# Mutating a minibinder against a Cryobacterium FHA domain protein

The target is an FHA domain-containing protein from Cryobacterium zhongshanensis.

Target sequence: MEATRISARRARPWILETGDGVPVSLTSPVVFLGRNPAGSGEYPEAQLVAVADTGKTVSKSHARIELSNGVWTITDLRSTNGIVLIDGAGDERELVAGASALLTERFLLGELAARIFLES

Starting binder: SPTQARINAQEGFFRAIERILRRRAAQGRISERQAQSWKRFVRGDPARSPLAEELKQAVLRLIDEIIARLRAQQ

Here is the predicted structure of the unmutated complex.
């Protein structure tokens, strides 16, 4: 493999899109999602992503997502309206309040639809 | 294949959101702002197969029906 191809491959960011939104490049392996998220001292380098929420169903600090070995997990931060994961077969699963799970490509934060994918 | 997996996931997603939207509308748990947000999300997801296109259009018709009913209730 040539050095030029290797460099290009390493630069593809993960993208978050929502129904209200401008796509957001994810720049950290730890990301807080919410209407106005606050981080924590446990994750000093976390990215804080404020999602537009015209339906007003997303908590201020709704979820934390974490990337490890190419796989995202999501943790519900005891949100008011919860998180729904929609898997590749189309089955939906509501997270138990405060629980963590493997993140699916498409999911709901409260009533806000979202998808996460590598930029092409 | 990874391409077929992405097609299957999209088709599954459109089926899932049709079920979710019907349930929430029946429960009175969807506002017009939420329905418009869903509409933007669905419209922004280009169909990857002829079946996905059919499912996408069915979802968009459902969302328009929900919005029309909400407006009639005002």
């Amino acid at each position: 493999m040539e050095a030029t191809r290797i460099s290009a491959r390493r630069a593809r960011p993960w993208i978050l899109e929502t129904g209200d939104g401008v796509p957001v490049s994810l720049t950290s392996p730890v990301v807080f999602l919410g209407r106005n998220p606050a981080g924590s001292g446990e994750y000093p380098e976390a990215q804080l992503v404020a999602v537009a929420d015209t339906g007003k169903t997303v908590s201020k600090s709704h979820a934390r997502i974490e990337l490890s070995n190419g796989v995202w997990t999501i943790t519900d931060l005891r949100s008011t309206n919860g998180i729904v994961l929609i898997d590749g077969a189309g089955d939906e699963r509501e997270l138990v309040a405060g629980a963590s799970a493997l993140l699916t490509e498409r999911f709901l934060l409260g009533e806000l639809a979202a998808r996460i994918f590598l930029e092409s | 294949s990874p391409t077929q997996a992405r097609i299957n996931a999209q088709e599954g997603f459109f089926r899932a959101i049709e079920r979710i939207l019907r349930r929430r509308a029946a429960q009175g748990r969807i506002s017009e702002r939420q329905a418009q947000s869903w509409k933007r999300f669905v419209r922004g997801d280009p169909a990857r197969s002829p079946l996905a296109e059919e499912l996408k259009q069915a979802v968009l018709r459902l969302i328009d029906e929900i919005i029309a009913r909400l407006r009639a209730q005002q």

No experiments stand behind the structures or binding outcomes here; all are computed predictions.

## 1. R23K

Binder R23, in helix 1, forms a salt bridge with target E92. Relative to the starting design, which is the current lead, predicted binding is essentially unchanged with R23K. Lysine keeps the positive charge but makes no steady contact, so this bridge seems to contribute little. The lead keeps R23.

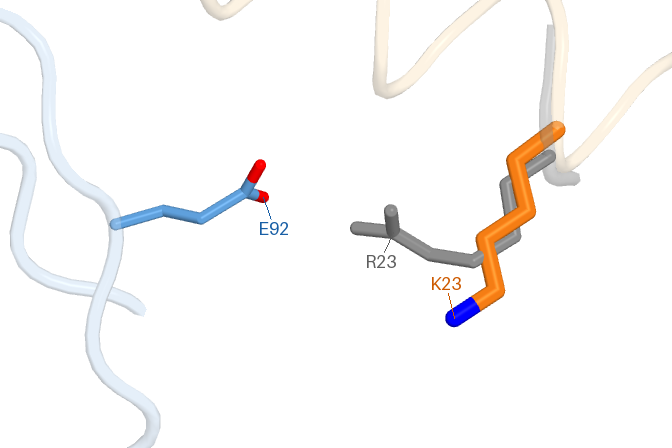
R23K beside target E92, with the old side chain in gray, the new one in orange and target residues in blue. These views use one predicted model apiece and draw its polar contacts as dashes; some don't hold up in repeat predictions, and the text doesn't count them.

## 2. Q27E

Binder Q27, also in helix 1, has no lasting contact with the target. The Q27E mutation is predicted to leave affinity about where it was. Glutamate makes no contact either, which probably explains why the added charge is tolerated. It is not carried forward.

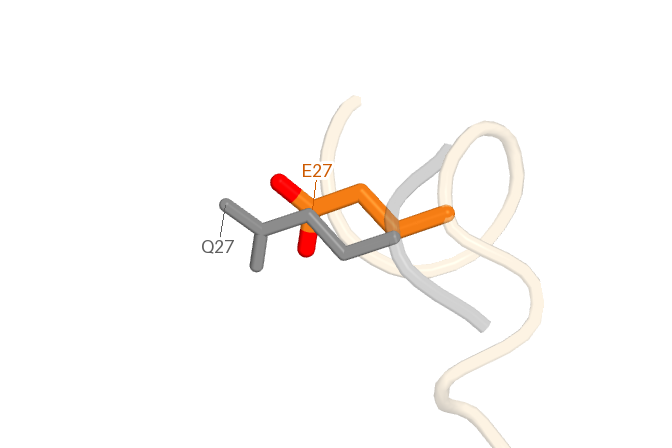
Q27E, with no target residue near enough to draw.

## 3. D45Y

Binder D45, in the loop after helix 2, forms salt bridges with target R106 and R115. The D45Y form is predicted to grip the target far less tightly, and it cannot be placed reliably. The likely cause is that a bulky, neutral ring cannot replace a small carboxylate shared between arginines.

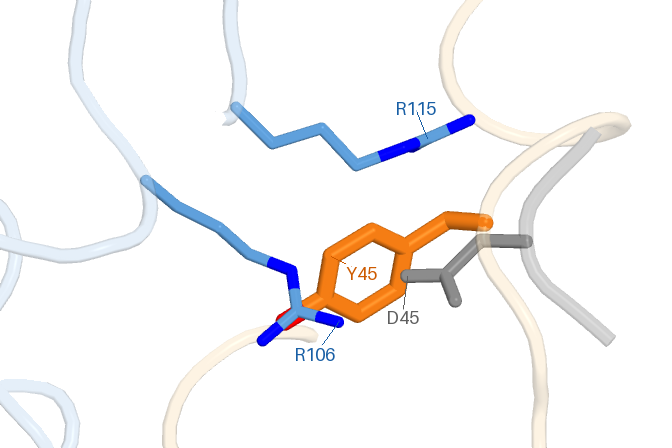
D45Y overlaid on the lead's pose, with target R106 and R115.

## 4. A16D+F41Y

Binder A16, in helix 1, rests against target G90. Binder F41, in helix 2, lies across target T18, G19 and A113 through R115, with a backbone hydrogen bond to R115. With A16D+F41Y, predicted binding deteriorates sharply.

The binder shifts. Its D16 touches target I86 and pairs with R106, while its Y41 moves to a different patch and hydrogen bonds to target D53 and T57. Binder R19 and R24 lose their original salt bridges, although R24 finds another. The new polar contacts apparently fail to make up for leaving the phenylalanine's site, but either mutation could drive the move.

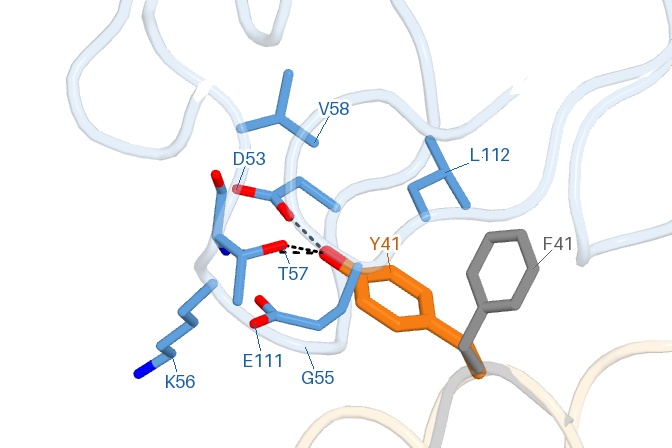
F41Y with the old binder overlaid on the new pose, showing target D53, G55, T57, E111 and L112.

## 5. Q4R

Binder Q4, near the start of helix 1, makes no steady target contact. The Q4R mutation boosts predicted affinity, and this variant becomes the current lead. Arginine does not engage the target either. Binder A16 gains a contact with target I86, but that does not clearly explain the improvement.

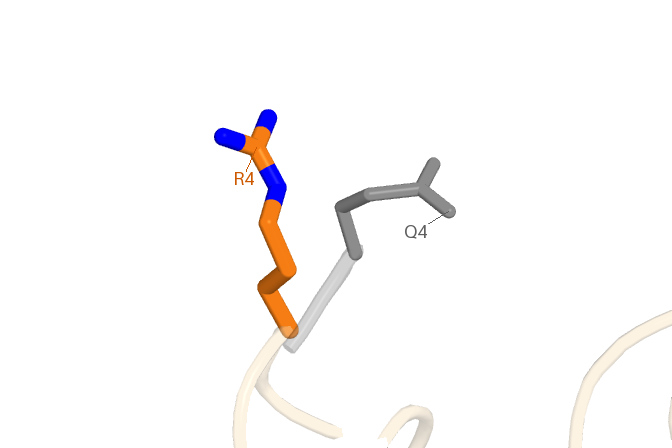
Q4R, with no target residue within drawing range.

## 6. R33W+F41Q

Binder R33, in helix 2, sits near the like charge of target K56, and binder F41 covers the patch around target G19 and A113. The R33W+F41Q form is expected to hold the target far more weakly, and no dependable binding mode emerges. Replacing a well-packed ring with a polar amide plausibly outweighs any relief of repulsion, though the tryptophan may also do harm.

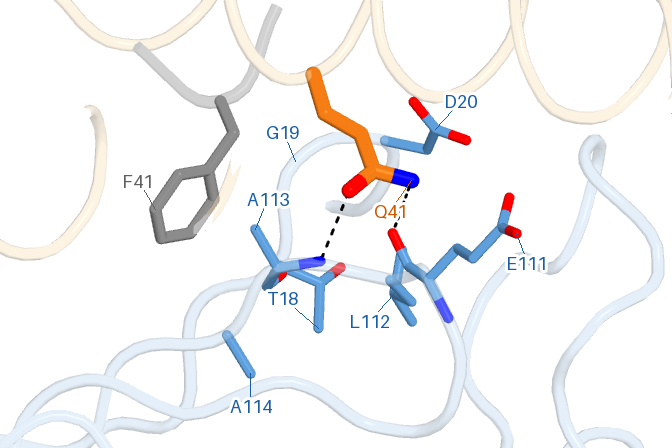
F41Q near target T18, G19, D20 and E111 through A114.

## 7. F41G

F41G changes only the binder ring that spans target T18, G19 and A113 through R115. Against the current lead, predicted binding deteriorates. Glycine just grazes target G19, and binder W38, R40 and G44 lose hydrogen bonds to the target. Binder F13 and I17 pick up contacts with target A113 and L108, respectively, which may cushion the loss. The ring appears to help seat helix 2, and glycine is also a poor helix former.

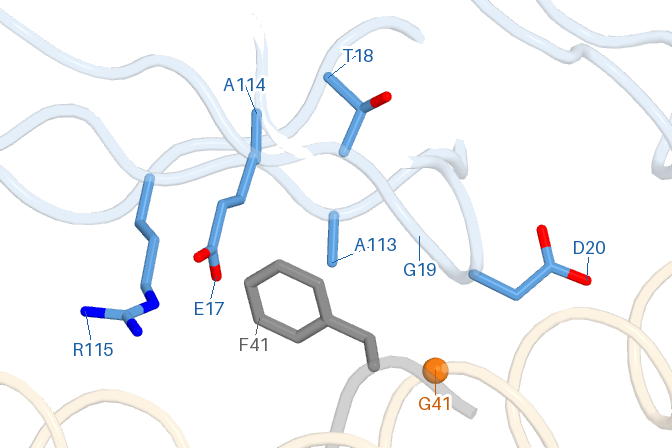
F41G with target E17 through D20 and A113 through R115.

## 8. I30L

Binder I30 lies in the loop between helices 1 and 2, without steady contact with the target. The I30L mutation is predicted to compromise affinity. Leucine makes no target contact either, so the interface offers no explanation. A change in the binder's own packing is one possibility.

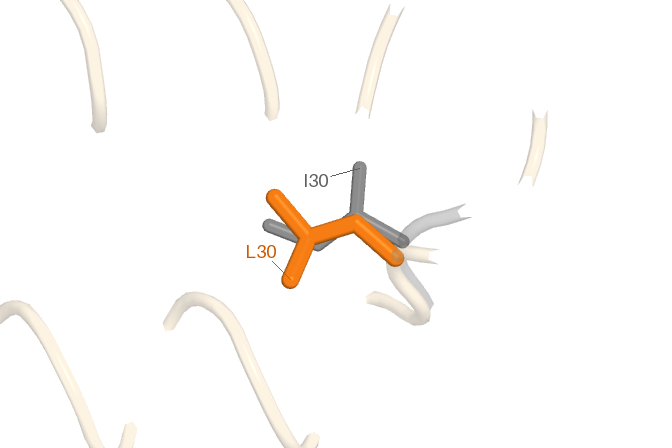
I30L, with no target residue close enough to show.

## 9. Q10R+F41Y

Binder Q10, in helix 1, leans on target R106, and binder F41 occupies its usual patch. The Q10R+F41Y form has a much weaker predicted grip and no trustworthy pose. The new arginine could repel target R106, and tyrosine's hydroxyl may fit poorly where phenylalanine sits. F41Y again accompanies a large loss, but neither variant tests it alone.

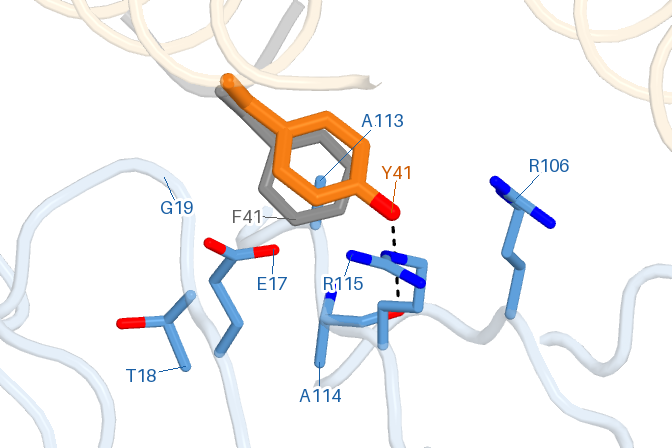
F41Y among target E17 through G19, R106 and A113 through R115.

## 10. R40H+F41W

Binder R40, in helix 2, forms a salt bridge with target D20 and hydrogen bonds to T54 and the G19 backbone. Its neighbor F41 lies against target G19 and A113. With R40H+F41W, modelled binding falls below that of the current lead.

Tryptophan covers the same patch and reaches target E17, but histidine only brushes D20. Binder S37, W38 and G44 also lose hydrogen bonds. A larger ring can apparently occupy the site, and the loss could come from its bulk, the missing arginine or both.

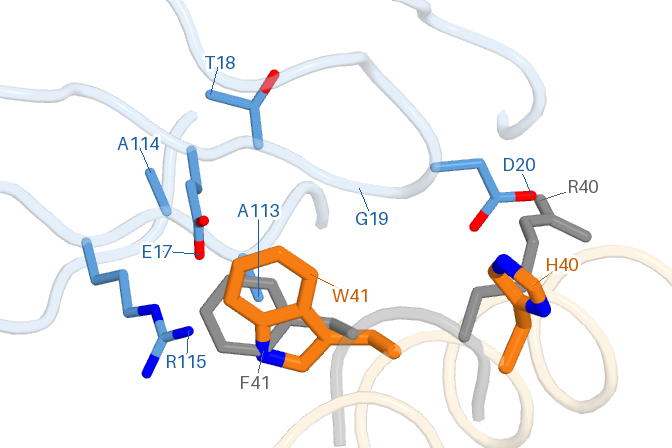
R40H+F41W with target E17 through D20 and A113 through R115.

## 11. A16E+D45R

Binder A16 touches target I86 and G90, while binder D45 pairs with target R106 and R115. The A16E+D45R mutations are predicted to cut affinity severely, leaving the binder's position uncertain. An arginine facing arginines should turn attraction into repulsion, consistent with the loss seen for D45Y. Glutamate may also suit the snug spot at binder position 16 poorly.

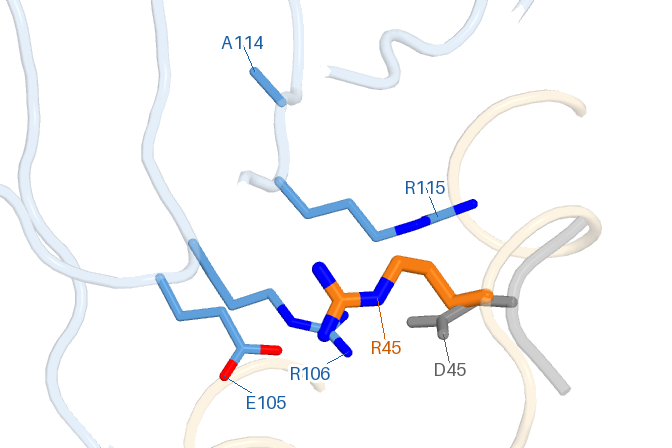
D45R overlaid on the lead's pose, with target E105, R106, A114 and R115.

## 12. R24M+W38Y

Binder R24, in helix 1, forms a salt bridge with target E111. Binder W38, in helix 2, lies against target L108 and A113 and hydrogen bonds to the E111 backbone. The R24M+W38Y form is predicted to grip the target more tightly. It becomes the current lead, with Q4R retained.

The pose shifts, leaving binder M24 only skimming target E111. Binder Y38 nestles against target G19 and A113 and hydrogen bonds to both backbones. In helix 1, A5 and N8 engage the target's G88–A89 loop, while F13 and A16 leave target I86. The smaller ring may let the binder settle into a better fit, but neither mutation can take the credit alone.

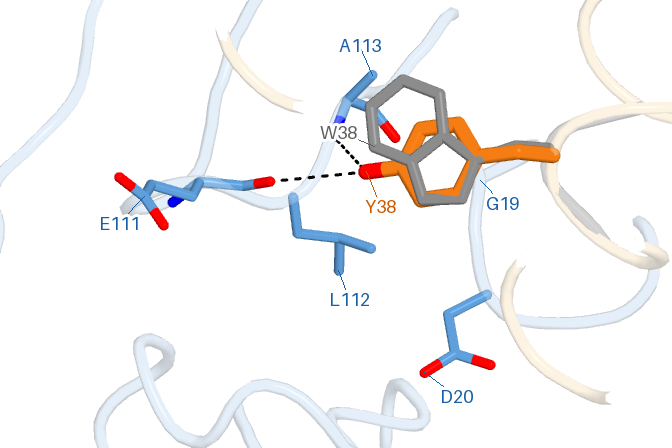
W38Y with the old binder overlaid on the new pose, showing target G19, D20 and E111 through A113.

## 13. R29Y+F41E

Binder R29, in the connecting loop, forms a salt bridge with target E111. Binder F41 now spans target E17 through G19 and A113 through R115. With R29Y+F41E, predicted binding drops steeply, and no convincing complex is found. The variant removes a charge pair and puts a carboxylate in the ring's place, near acidic target E17 and D20. Both changes probably hurt.

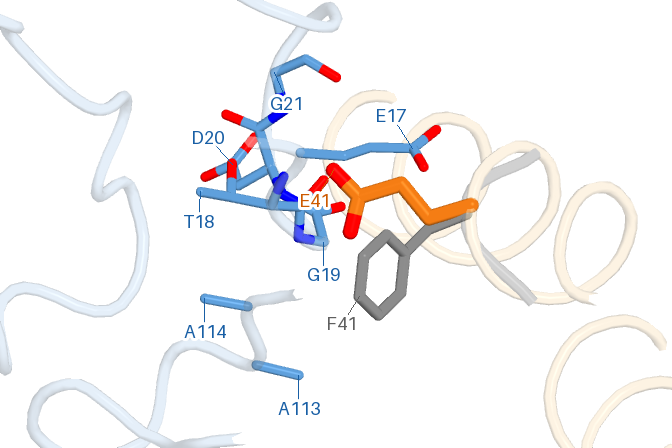
F41E overlaid on the lead's pose, with target E17 through G21, A113 and A114.

## 14. Q10P

Binder Q10 still rests against target R106. The Q10P mutation greatly reduces computed affinity. Proline keeps that contact, but binder A5 and N8 lose their hold on target G88 and A89, while binder F13 returns to target I86. Proline lacks the backbone NH needed for helical hydrogen bonding, so it likely distorts the early part of helix 1.

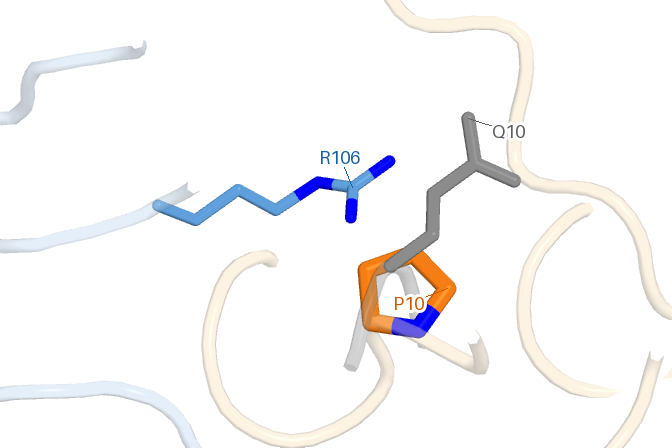
Q10P next to target R106.

## 15. G44N

Binder G44, at the end of helix 2, makes only glancing contact with target R115. The G44N form is predicted to hold on about as tightly as the current lead. Asparagine adds a hydrogen bond to target E17, which may simply replace bonds both groups would make with water. The lead keeps G44.

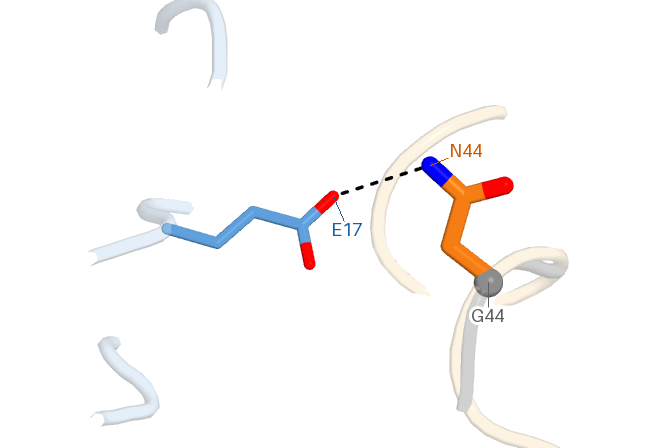
G44N next to target E17.

## 16. N8A+E11Y

In helix 1, binder N8 hydrogen bonds to the backbone of target G88 and touches A89, while binder E11 has no steady contact. With N8A+E11Y, predicted binding is far poorer.

Alanine hardly reaches target G88, and tyrosine finds no partner. The pose shifts, separating binder A5, Q10 and F13 from target G88, R106 and A113, respectively. Losing the asparagine's hydrogen bond is the most direct explanation, though E11Y may contribute.

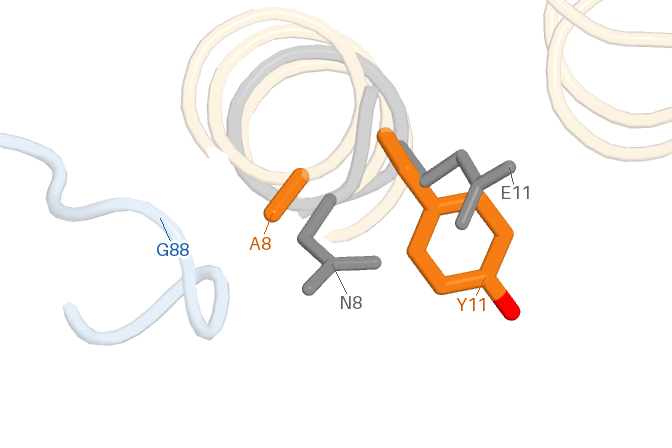
N8A+E11Y with the old binder overlaid on the new pose, showing target G88.

## 17. R6F+R23L

Binder R6, in helix 1, grazes target R106, and binder R23 now forms a salt bridge with target E111. The R6F+R23L mutations are expected to weaken binding greatly.

Neither new side chain contacts the target steadily. The binder moves, and its N8 and S37 lose hydrogen bonds to the target backbone. R23K was tolerated, but it kept the charge and came before the lead changed pose. Positive charge may matter here, although R6F could equally be responsible.

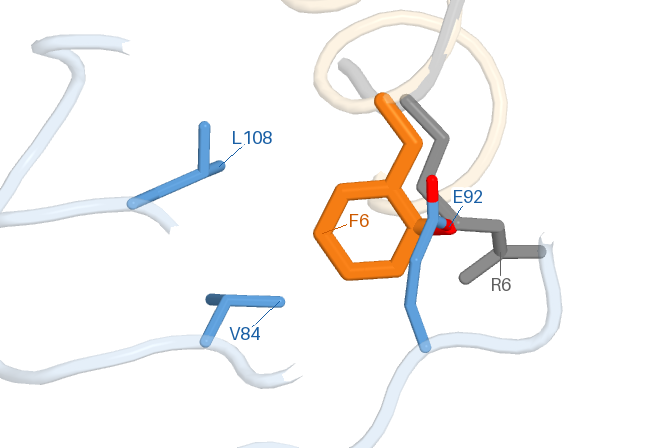
R6F with the old binder overlaid on the new pose, showing target V84, E92 and L108.

## 18. I17S

Binder I17, in helix 1, sits against target A113. The I17S form has a far looser predicted grip. Serine loses that contact and the pose shifts: binder A5 and N8 leave target G88 and A89, while binder F13 and A16 return to target I86. A small polar side chain probably cannot supply the hydrophobic bulk that holds helix 1 in place.

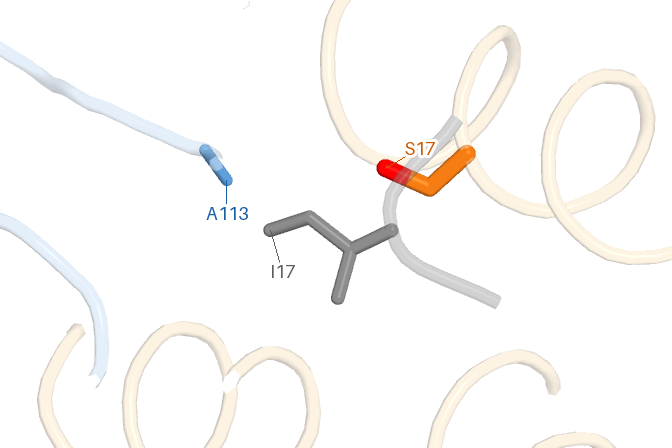
I17S next to target A113.

## 19. Q10Y

Q10Y replaces the binder glutamine lying against target R106. Relative to the current lead, predicted binding declines, though less than with proline. Tyrosine still touches target R106. Binder F13 loses contact with target R115, while binder F41 regains a backbone hydrogen bond to it. These changes do not clearly account for the decline.

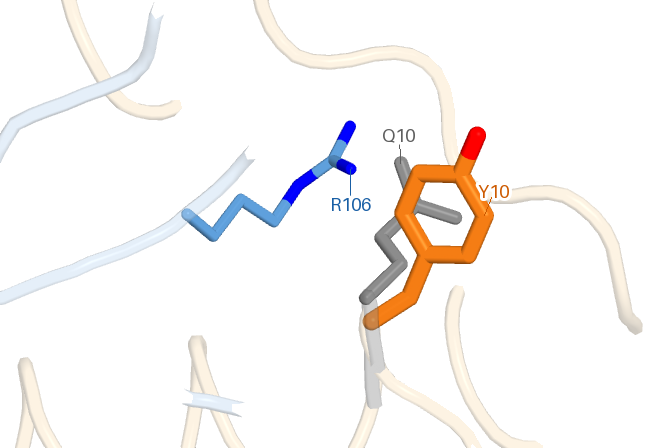
Q10Y next to target R106.

## The best design and what this target wants

The best design is variant 12, carrying Q4R+R24M+W38Y. It has a confidently modelled interface and is predicted to bind far better than the starting design.

Final binder: SPTRARINAQEGFFRAIERILRRMAAQGRISERQAQSYKRFVRGDPARSPLAEELKQAVLRLIDEIIARLRAQQ

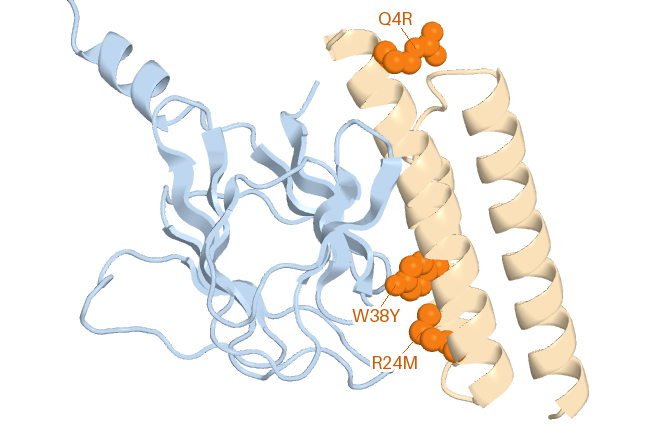
The final complex, with the target in pale blue, the binder in pale orange and side chains that differ from the start as orange spheres.

The predictions favor hydrophobic cover over the target's G19 and A113–R115 patch, supplied by binder F13, I17, Y38 and F41. Phenylalanine is preferred at binder position 41, where every variant with a replacement falls behind, although only glycine is tested alone. Position 17 appears to need nonpolar bulk. Tyrosine at 38, which bonds to the target backbone, is favored in combination with M24.

Around that patch, the predictions favor complementary polar groups. Binder position 45 needs an acid facing target R106 and R115. Binder R19 meets target E92, and R23 and R29 meet E111, though the evidence for each arginine is weaker. At the target's G88 loop, binder N8 supplies a hydrogen bond that seems worth keeping, and glutamine at 10 does better against target R106 than proline or tyrosine.

The predictions argue against proline early in helix 1, small or polar replacements for the central hydrophobic residues, and bulky neutral or positive side chains at binder position 45. Acids at binder position 16 are also suspect, though tested only in pairs. An extra hydrogen bond need not improve predicted binding, as G44N shows, while Q4R and I30L suggest that residues away from the interface deserve attention too.